The target is the chemotaxis protein CheY from the Asgard group of archaea. Its site combines a helical face, bearing both hydrophobic and charged side chains, with a neighbouring loop and the start of another helix.

Target sequence: MATIFIIDDEETIQFLYKEGLSLEGHKIIGTAHNGSKAIEDINKLKKYPDIIILDHRMPIKNGLDTLKEMKEYKIMSKSKILFITADPTVREEASKLGVTSFIQKPFSIIKLGKMITEIAN

Starting nanobody sequence: DVQLVESGGGLVQAGGSLRLSCAASGFTFSNYIMYWGRQAPGKGREWVSGISEDTGDTAYASSVKGRFTISRDNAKNTLYLQMNNLKPEDTALYYCARLDLKLFTFGLPSFDHWGQGTQVTVSS

Folding the sequences together gives this model.
Amino acid sequence: MATIFIIDDEETIQFLYKEGLSLEGHKIIGTAHNGSKAIEDINKLKKYPDIIILDHRMPIKNGLDTLKEMKEYKIMSKSKILFITADPTVREEASKLGVTSFIQKPFSIIKLGKMITEIAN
Amino acid sequence: DVQLVESGGGLVQAGGSLRLSCAASGFTFSNYIMYWGRQAPGKGREWVSGISEDTGDTAYASSVKGRFTISRDNAKNTLYLQMNNLKPEDTALYYCARLDLKLFTFGLPSFDHWGQGTQVTVSS
């Protein structure tokens, strides 16, 4: 059981994350459609989320730029980042930026929920 | 057996409206999250809109939000998509999907539509 913040620009995808991860017993405490809004909202929370899901369906530079801002704001020292993409070529750069896990599509939402449970223990 | 049959597509001029229907049978319709998806020629599949079991929550792709309205009638086992202010880029094969979240996989064409889909063609 973990608290989760979702960053994805598509409402239909955020809805799927909410429904699927809730089945695995996790609590979605916030969502944002872009990295700048996410950073703003996370910094206003009383408690940082355990997990931040950064799903990147747009060109990869937006997800990597979000990671750079999160590192600059030291969010990664307080929350674990799951970086999700279909593009394997950015694995090394995401890793250097300090993501907890690099998750390449395709993946099961139930398997993601179980991975989050393991990470939060 | 589970069947999903889409209807209501057609040729329409830009700015026009269409209402799509999806008739469901062979399962307890009211127990399932339902989605509309579409596939344009030469493009990948995209999710257009989703609706919870009891119509309490809806979600829309940014490209259609404000123009399309998803709804369902659980007494008639029917899913709807009201499409207003149609644009040529809305031209696609539209299909409905029943989602089993326990089997759902991001990044695959994880939806096999349960019917043939219904074609929407928007002329400029």

Numbering runs sequentially along each chain, not by an antibody scheme. All structures here are computer models, and the effects on binding are predicted from them, not measured.

## D57V and F104W

How do D57V and F104W affect the starting binder? The variant is predicted to fall far short of this parent.

In the parent, CDR2's Asp57 lies against target Phe15, near the like-charged Glu19. CDR3's Phe104 touches target Leu16 and Ile109, sharing a backbone hydrogen bond with the latter. The variant has no reliable modelled placement, so neither swap can be singled out.

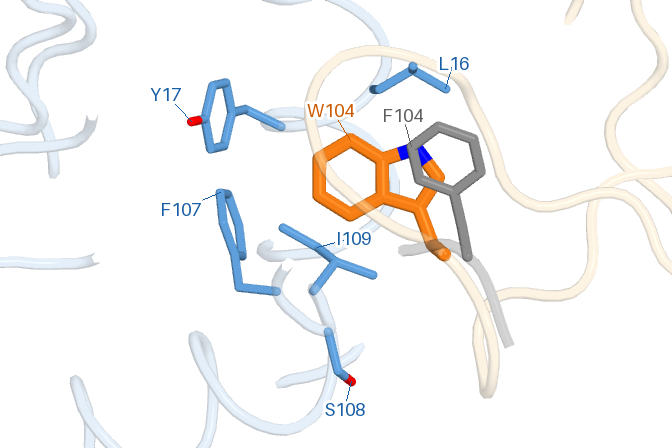
F104W, with the old side chain gray, the new one orange, and target residues including Leu16, Tyr17 and Ile109 blue. Only one of the repeated predictions is pictured each time, with dashes for its possible hydrogen bonds; the text goes by what most predictions agree on, which may be fewer bonds.

## I33R and F106L

Do I33R and F106L disrupt association with the target? Yes, association is predicted to weaken.

Binder Ile33 rests against target Glu19, while binder Phe106 nestles among target Ile13, Leu16, Tyr17, Phe107 and Ile109. Leucine may fill that hydrophobic patch less fully, but the variant's placement is uncertain and the arginine could also be responsible.

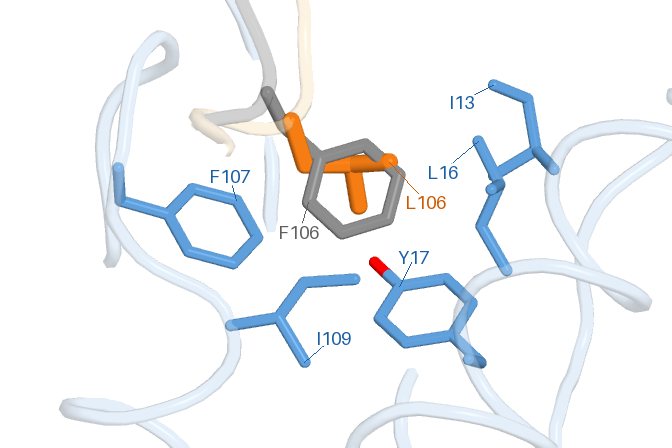
F106L among target Ile13, Leu16, Tyr17, Phe107 and Ile109.

## L101I

Is the L101I variant the better binder? Yes, it is predicted better, and it becomes the parent.

In CDR3, Leu101 meets target Glu19, Gly20 and Leu23. Isoleucine keeps Glu19 and Gly20 but trades Leu23 for Leu16. The two side chains are the same size, so branching nearer the backbone probably suits this stretch of helix.

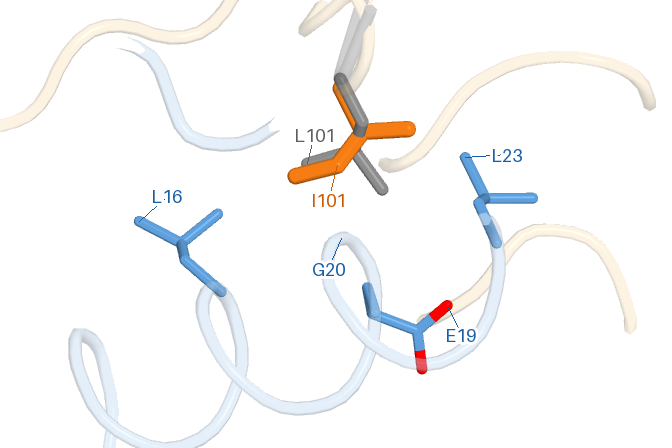
L101I beside target Leu16, Glu19, Gly20 and Leu23.

## S52M

Is S52M worth making? Probably not, as binding is predicted to fall sharply.

Ser52 in CDR2 sits against target Phe15. Methionine keeps that contact and also reaches target Glu19. The extra reach may be a liability, crowding a tight spot and putting a nonpolar chain beside a charge.

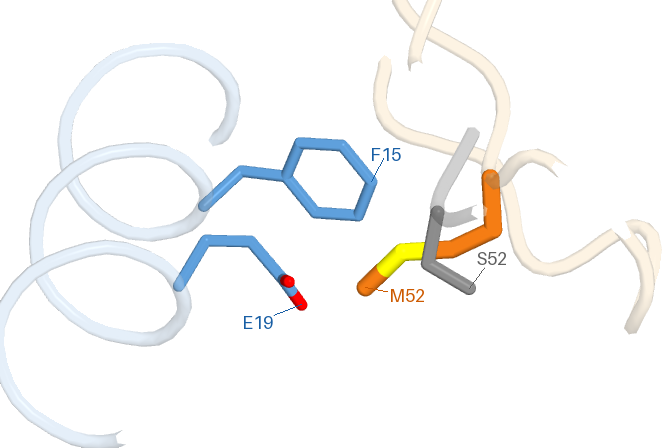
S52M beside target Phe15 and Glu19.

## I101V

How does I101V compare with the parent? It is expected to underperform, so Ile101 stays.

The binder's isoleucine spans target Leu16, Glu19 and Gly20, whereas valine contacts only Leu23. Valine branches the same way but is a carbon shorter, which suggests that reach matters along with shape.

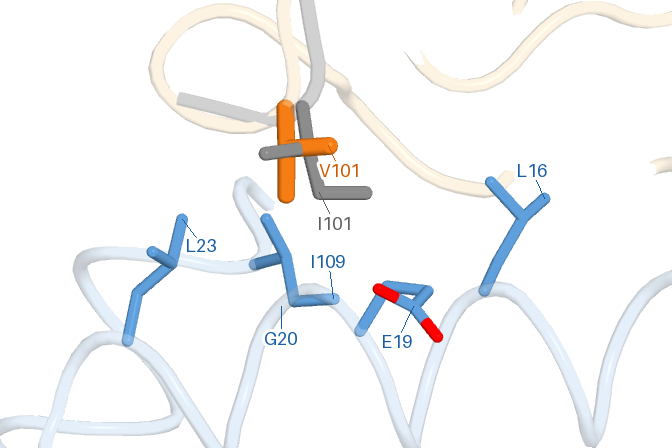
I101V with target Leu16, Glu19, Gly20 and Leu23.

## S52I and A59K

Do S52I and A59K disturb the association? Yes, severe disruption is predicted.

Binder Ser52 touches target Phe15, and binder Ala59 fits against target Glu11, Thr12 and Phe15. Lysine might seem a natural partner for Glu11, but both swaps add bulk where CDR2 lies close to the helix. Crowding is plausible, though there is no dependable model of the complex to confirm it.

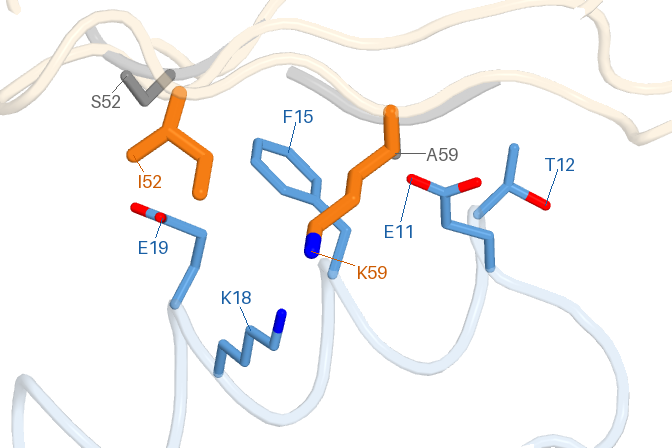
A59K and S52I laid onto the parent's pose, near target Glu11, Thr12, Phe15 and Glu19.

## L99Y and G107I

Do L99Y and G107I make a better binder? No, the variant is predicted to be far worse.

In CDR3, Leu99 contacts target Leu16, and Gly107 grazes target Lys105 and Pro106. Both replacements are larger, and losing glycine restricts the shapes a loop can take. Either effect might matter, but the variant's contacts cannot be established.

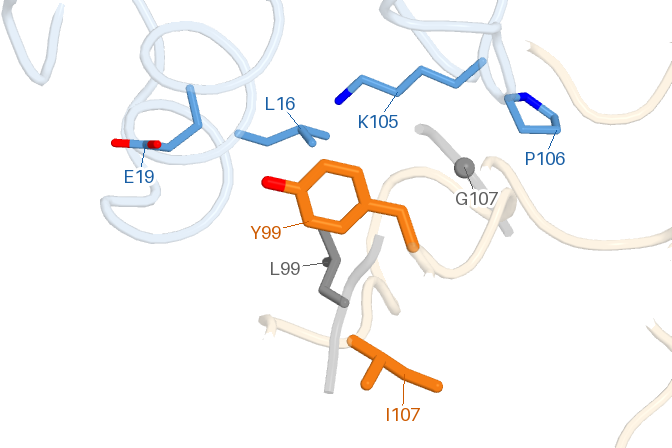
L99Y and G107I with target Leu16, Glu19, Lys105 and Pro106.

## D57V and G107W

Would D57V with G107W pay off? Probably not, since a large loss of binding is predicted.

Valine removes the binder's charge near target Glu19, while tryptophan adds a large ring where the binder's glycine skims target Lys105 and Pro106. No convincing arrangement emerges. Both positions also changed in earlier poor pairs, so the blame remains unassigned.

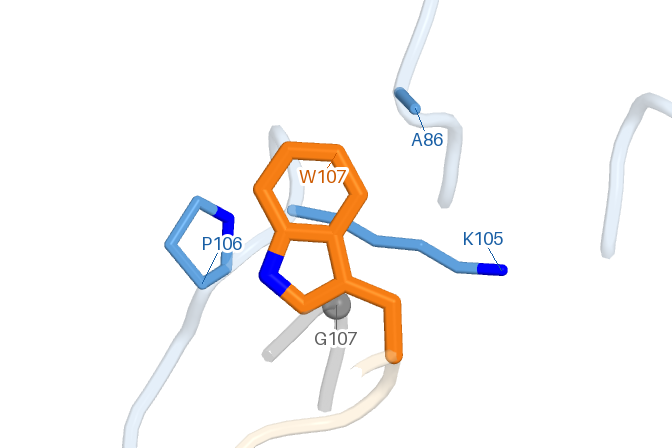
G107W near target Ala86, Lys105 and Pro106.

## K102R and T105L

How does the binder fare with K102R and T105L? It is predicted to roughly match the parent, which is retained.

Binder Lys102 only brushes target Leu23 and Ile110, whereas arginine settles against Ile110. Binder position 105 shifts from target Pro106 and Phe107 to Ser108. Meanwhile, binder Ile101 loses target Glu19, and binder Phe104 loses its backbone hydrogen bond to target Ile109. Gains and losses may cancel.

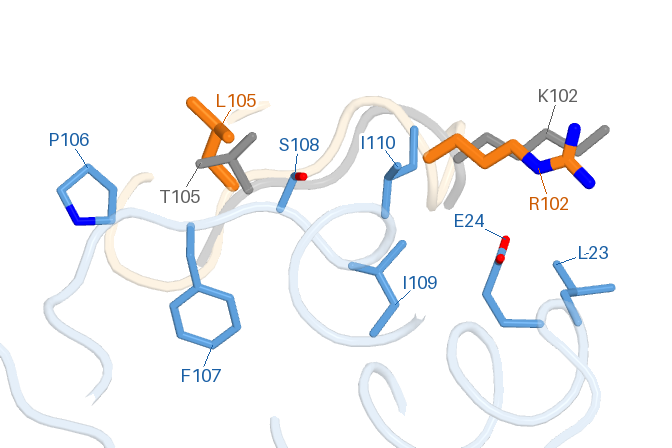
T105L and K102R with target Leu23, Pro106, Phe107, Ser108 and Ile110.

## I51M

Does I51M interfere with association? No, association is predicted to be essentially unaffected, and the swap is not kept.

Either side chain at this CDR2 position makes only glancing contact with target Phe15. Elsewhere, binder Trp47 and Phe104 gain contact with target Thr12 and Ile109 respectively, while binder Leu99 loses target Leu16, apparently to little net effect.

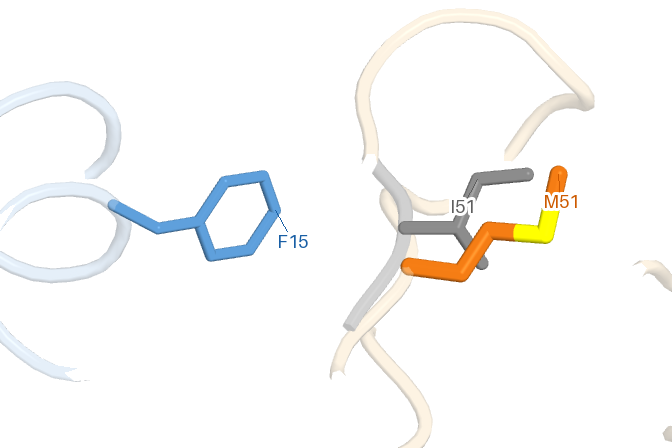
I51M near target Phe15.

## K102I

Is K102I an improvement on the parent? No, it is predicted to bind far worse.

Binder Lys102 has only a light touch on target Leu23 and Ile110, and the variant cannot be placed reliably, so contacts do not explain the drop. Perhaps CDR3 needs a flexible or positively charged side chain here.

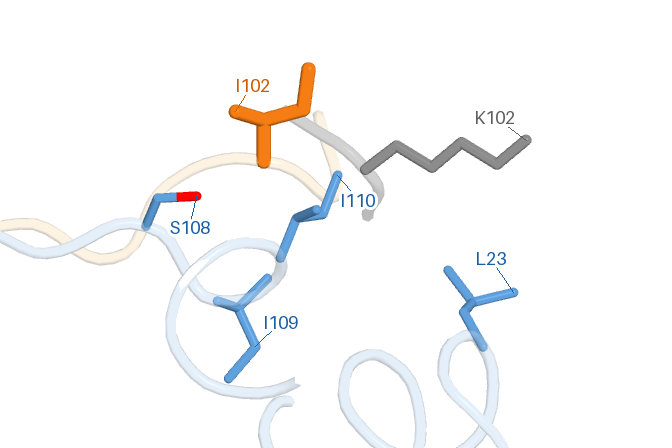
K102I near target Leu23, Ile109 and Ile110.

## I101W

Is there anything to gain from I101W? Probably not, as binding is predicted to decline.

Tryptophan keeps the isoleucine's contacts with target Leu16, Glu19 and Gly20 and adds Leu23 and Ile109. Binder Phe104 gains packing against target Ile109 but loses its backbone hydrogen bond to it. The large ring may nudge CDR3 out of alignment, costing more than the added contacts return.

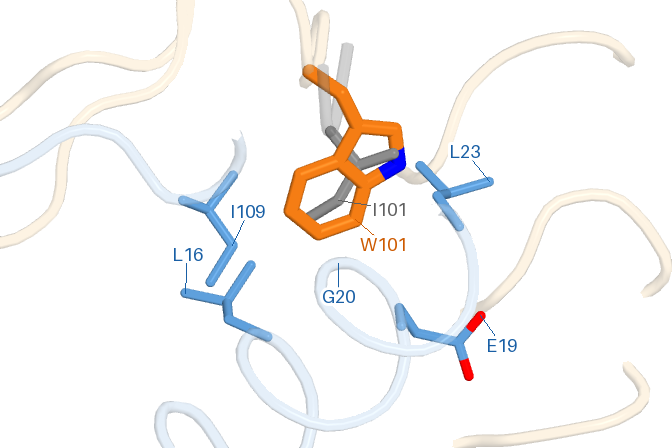
I101W among target Leu16, Glu19, Gly20, Leu23 and Ile109.

## D57F and L108E

How do D57F and L108E measure up? The variant is expected to perform about as well as the parent, and neither swap is kept.

Phenylalanine at binder position 57 preserves the contact with target Phe15 and removes the like charge near Glu19. Glutamate at binder position 108 touches target Pro106, as leucine does. The swaps may each be neutral, or they may offset one another.

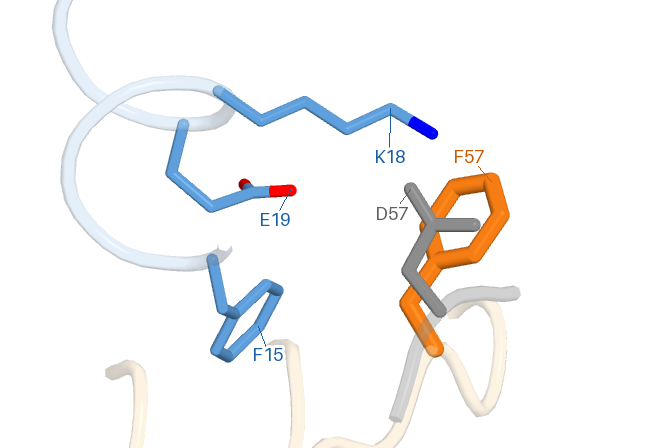
D57F beside target Phe15, Lys18 and Glu19.

## K102R and L108G

Do K102R and L108G disrupt association? No, they are predicted to promote it, and both pass into the new parent.

Binder Arg102 rests against target Leu23, which lysine only grazes, while binder Gly108 gives up most of leucine's contact with target Pro106. Arginine may pack better, and glycine may let the loop relax. K102R brings no predicted gain alongside T105L, so it cannot simply take the credit.

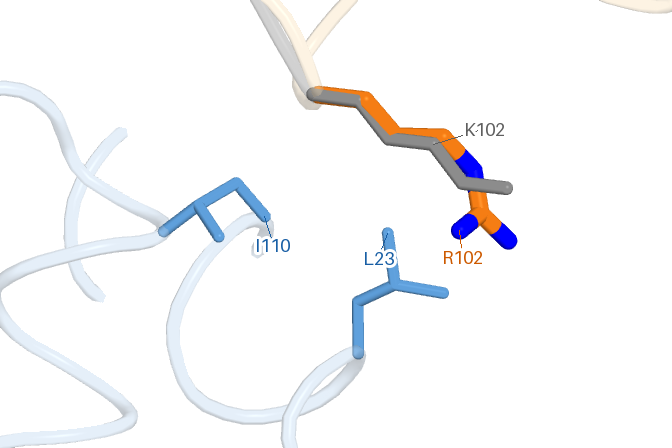
K102R beside target Leu23 and Ile110.

## S52F and G107Y

Is a variant with S52F and G107Y the stronger binder? No, it is predicted to be much weaker.

Aromatic rings replace two small binder residues, one against target Phe15 and the other skirting target Lys105 and Pro106. The new contacts are uncertain, but a shortage of room would fit every swap tried at either position.

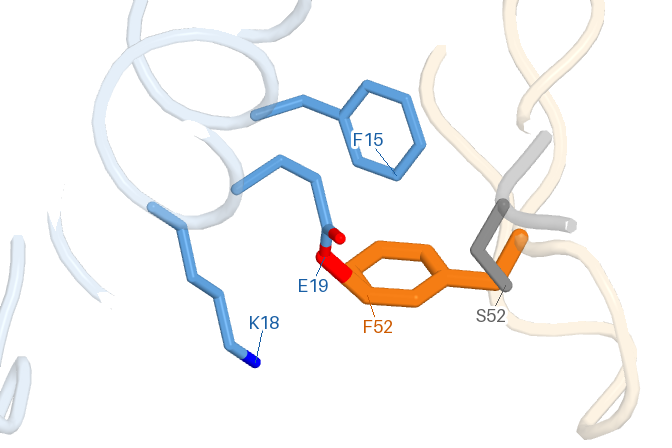
S52F near target Phe15, Lys18 and Glu19.

## Y35L and R102M

Are Y35L and R102M worth adopting? Probably not, with a steep fall in binding predicted.

Tyr35 in CDR1 lies against target Thr12, Phe15 and Leu16 and hydrogen-bonds to Thr12's backbone, which a leucine side chain cannot do. Methionine removes the binder's positive charge beside target Leu23. Either change could matter, and the variant settles into no trustworthy position.

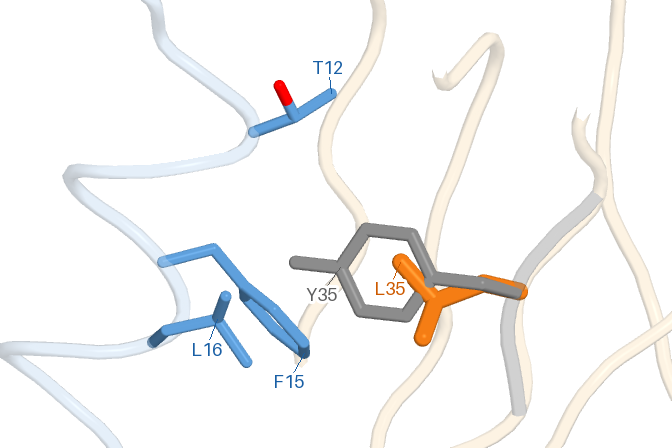
Y35L laid onto the parent's pose, with target Thr12, Phe15 and Leu16.

## T58L and F111K

What do T58L and F111K do for the binder? The variant is predicted to outperform the parent, and both swaps are kept.

Binder position 58 only skims target Glu11 and Phe15 before and after, and position 111 has no consistent target contact. Elsewhere, binder Trp47 gains target Phe15, binder Asp57 gains target Lys18, and binder Ser62 forms a hydrogen bond to target Glu10. Binder Tyr35 loses its hydrogen bond and its packing with target Thr12 and Phe15. The benefit may therefore come from a shift in how the nanobody sits.

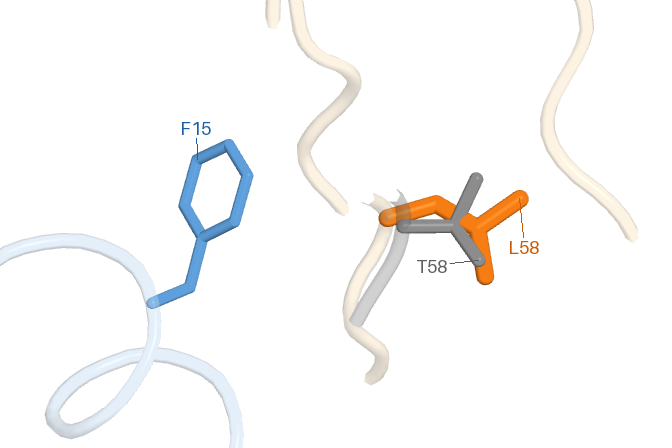
T58L near target Phe15.

## What this target wants

The best design carries T58L, L101I, K102R, L108G and F111K. It is predicted to bind far better than the start, with moderate confidence in its modelled interface.

Final sequence: DVQLVESGGGLVQAGGSLRLSCAASGFTFSNYIMYWGRQAPGKGREWVSGISEDTGDLAYASSVKGRFTISRDNAKNTLYLQMNNLKPEDTALYYCARLDIRLFTFGGPSKDHWGQGTQVTVSS

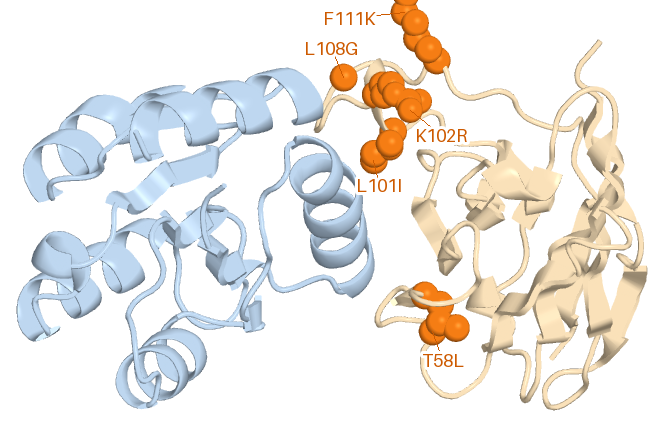
The final complex, with the target pale blue, the binder pale orange, and side chains that differ from the start as orange spheres.

The predictions favor a hydrophobic CDR3 in which Phe104 and Phe106 cover the patch around target Leu16 and make backbone hydrogen bonds to target Ile109 and Phe107. At binder position 101, isoleucine does better than leucine, valine or tryptophan. A long, positive side chain is favored at 102, with arginine doing best alongside glycine at 108.

Along the target helix, binder Ile33, Trp47, Asp57 and Ala59 surround target Phe15. Polar contacts complete the modelled interface: binder Lys65 and Asp57 form salt bridges with target Glu11 and Lys18, and binder Tyr60 and Ser62 hydrogen-bond to target Glu11 and Glu10. Binder Leu58 and Lys111 are favored as a pair, probably indirectly.

The predictions argue against enlarging binder Ser52 or putting isoleucine at 102. Bulk at binder Gly107 also looks unfavorable, though that evidence comes only from paired swaps. Overall, the predictions favor side chains that fit the available space over those that simply touch more of the target.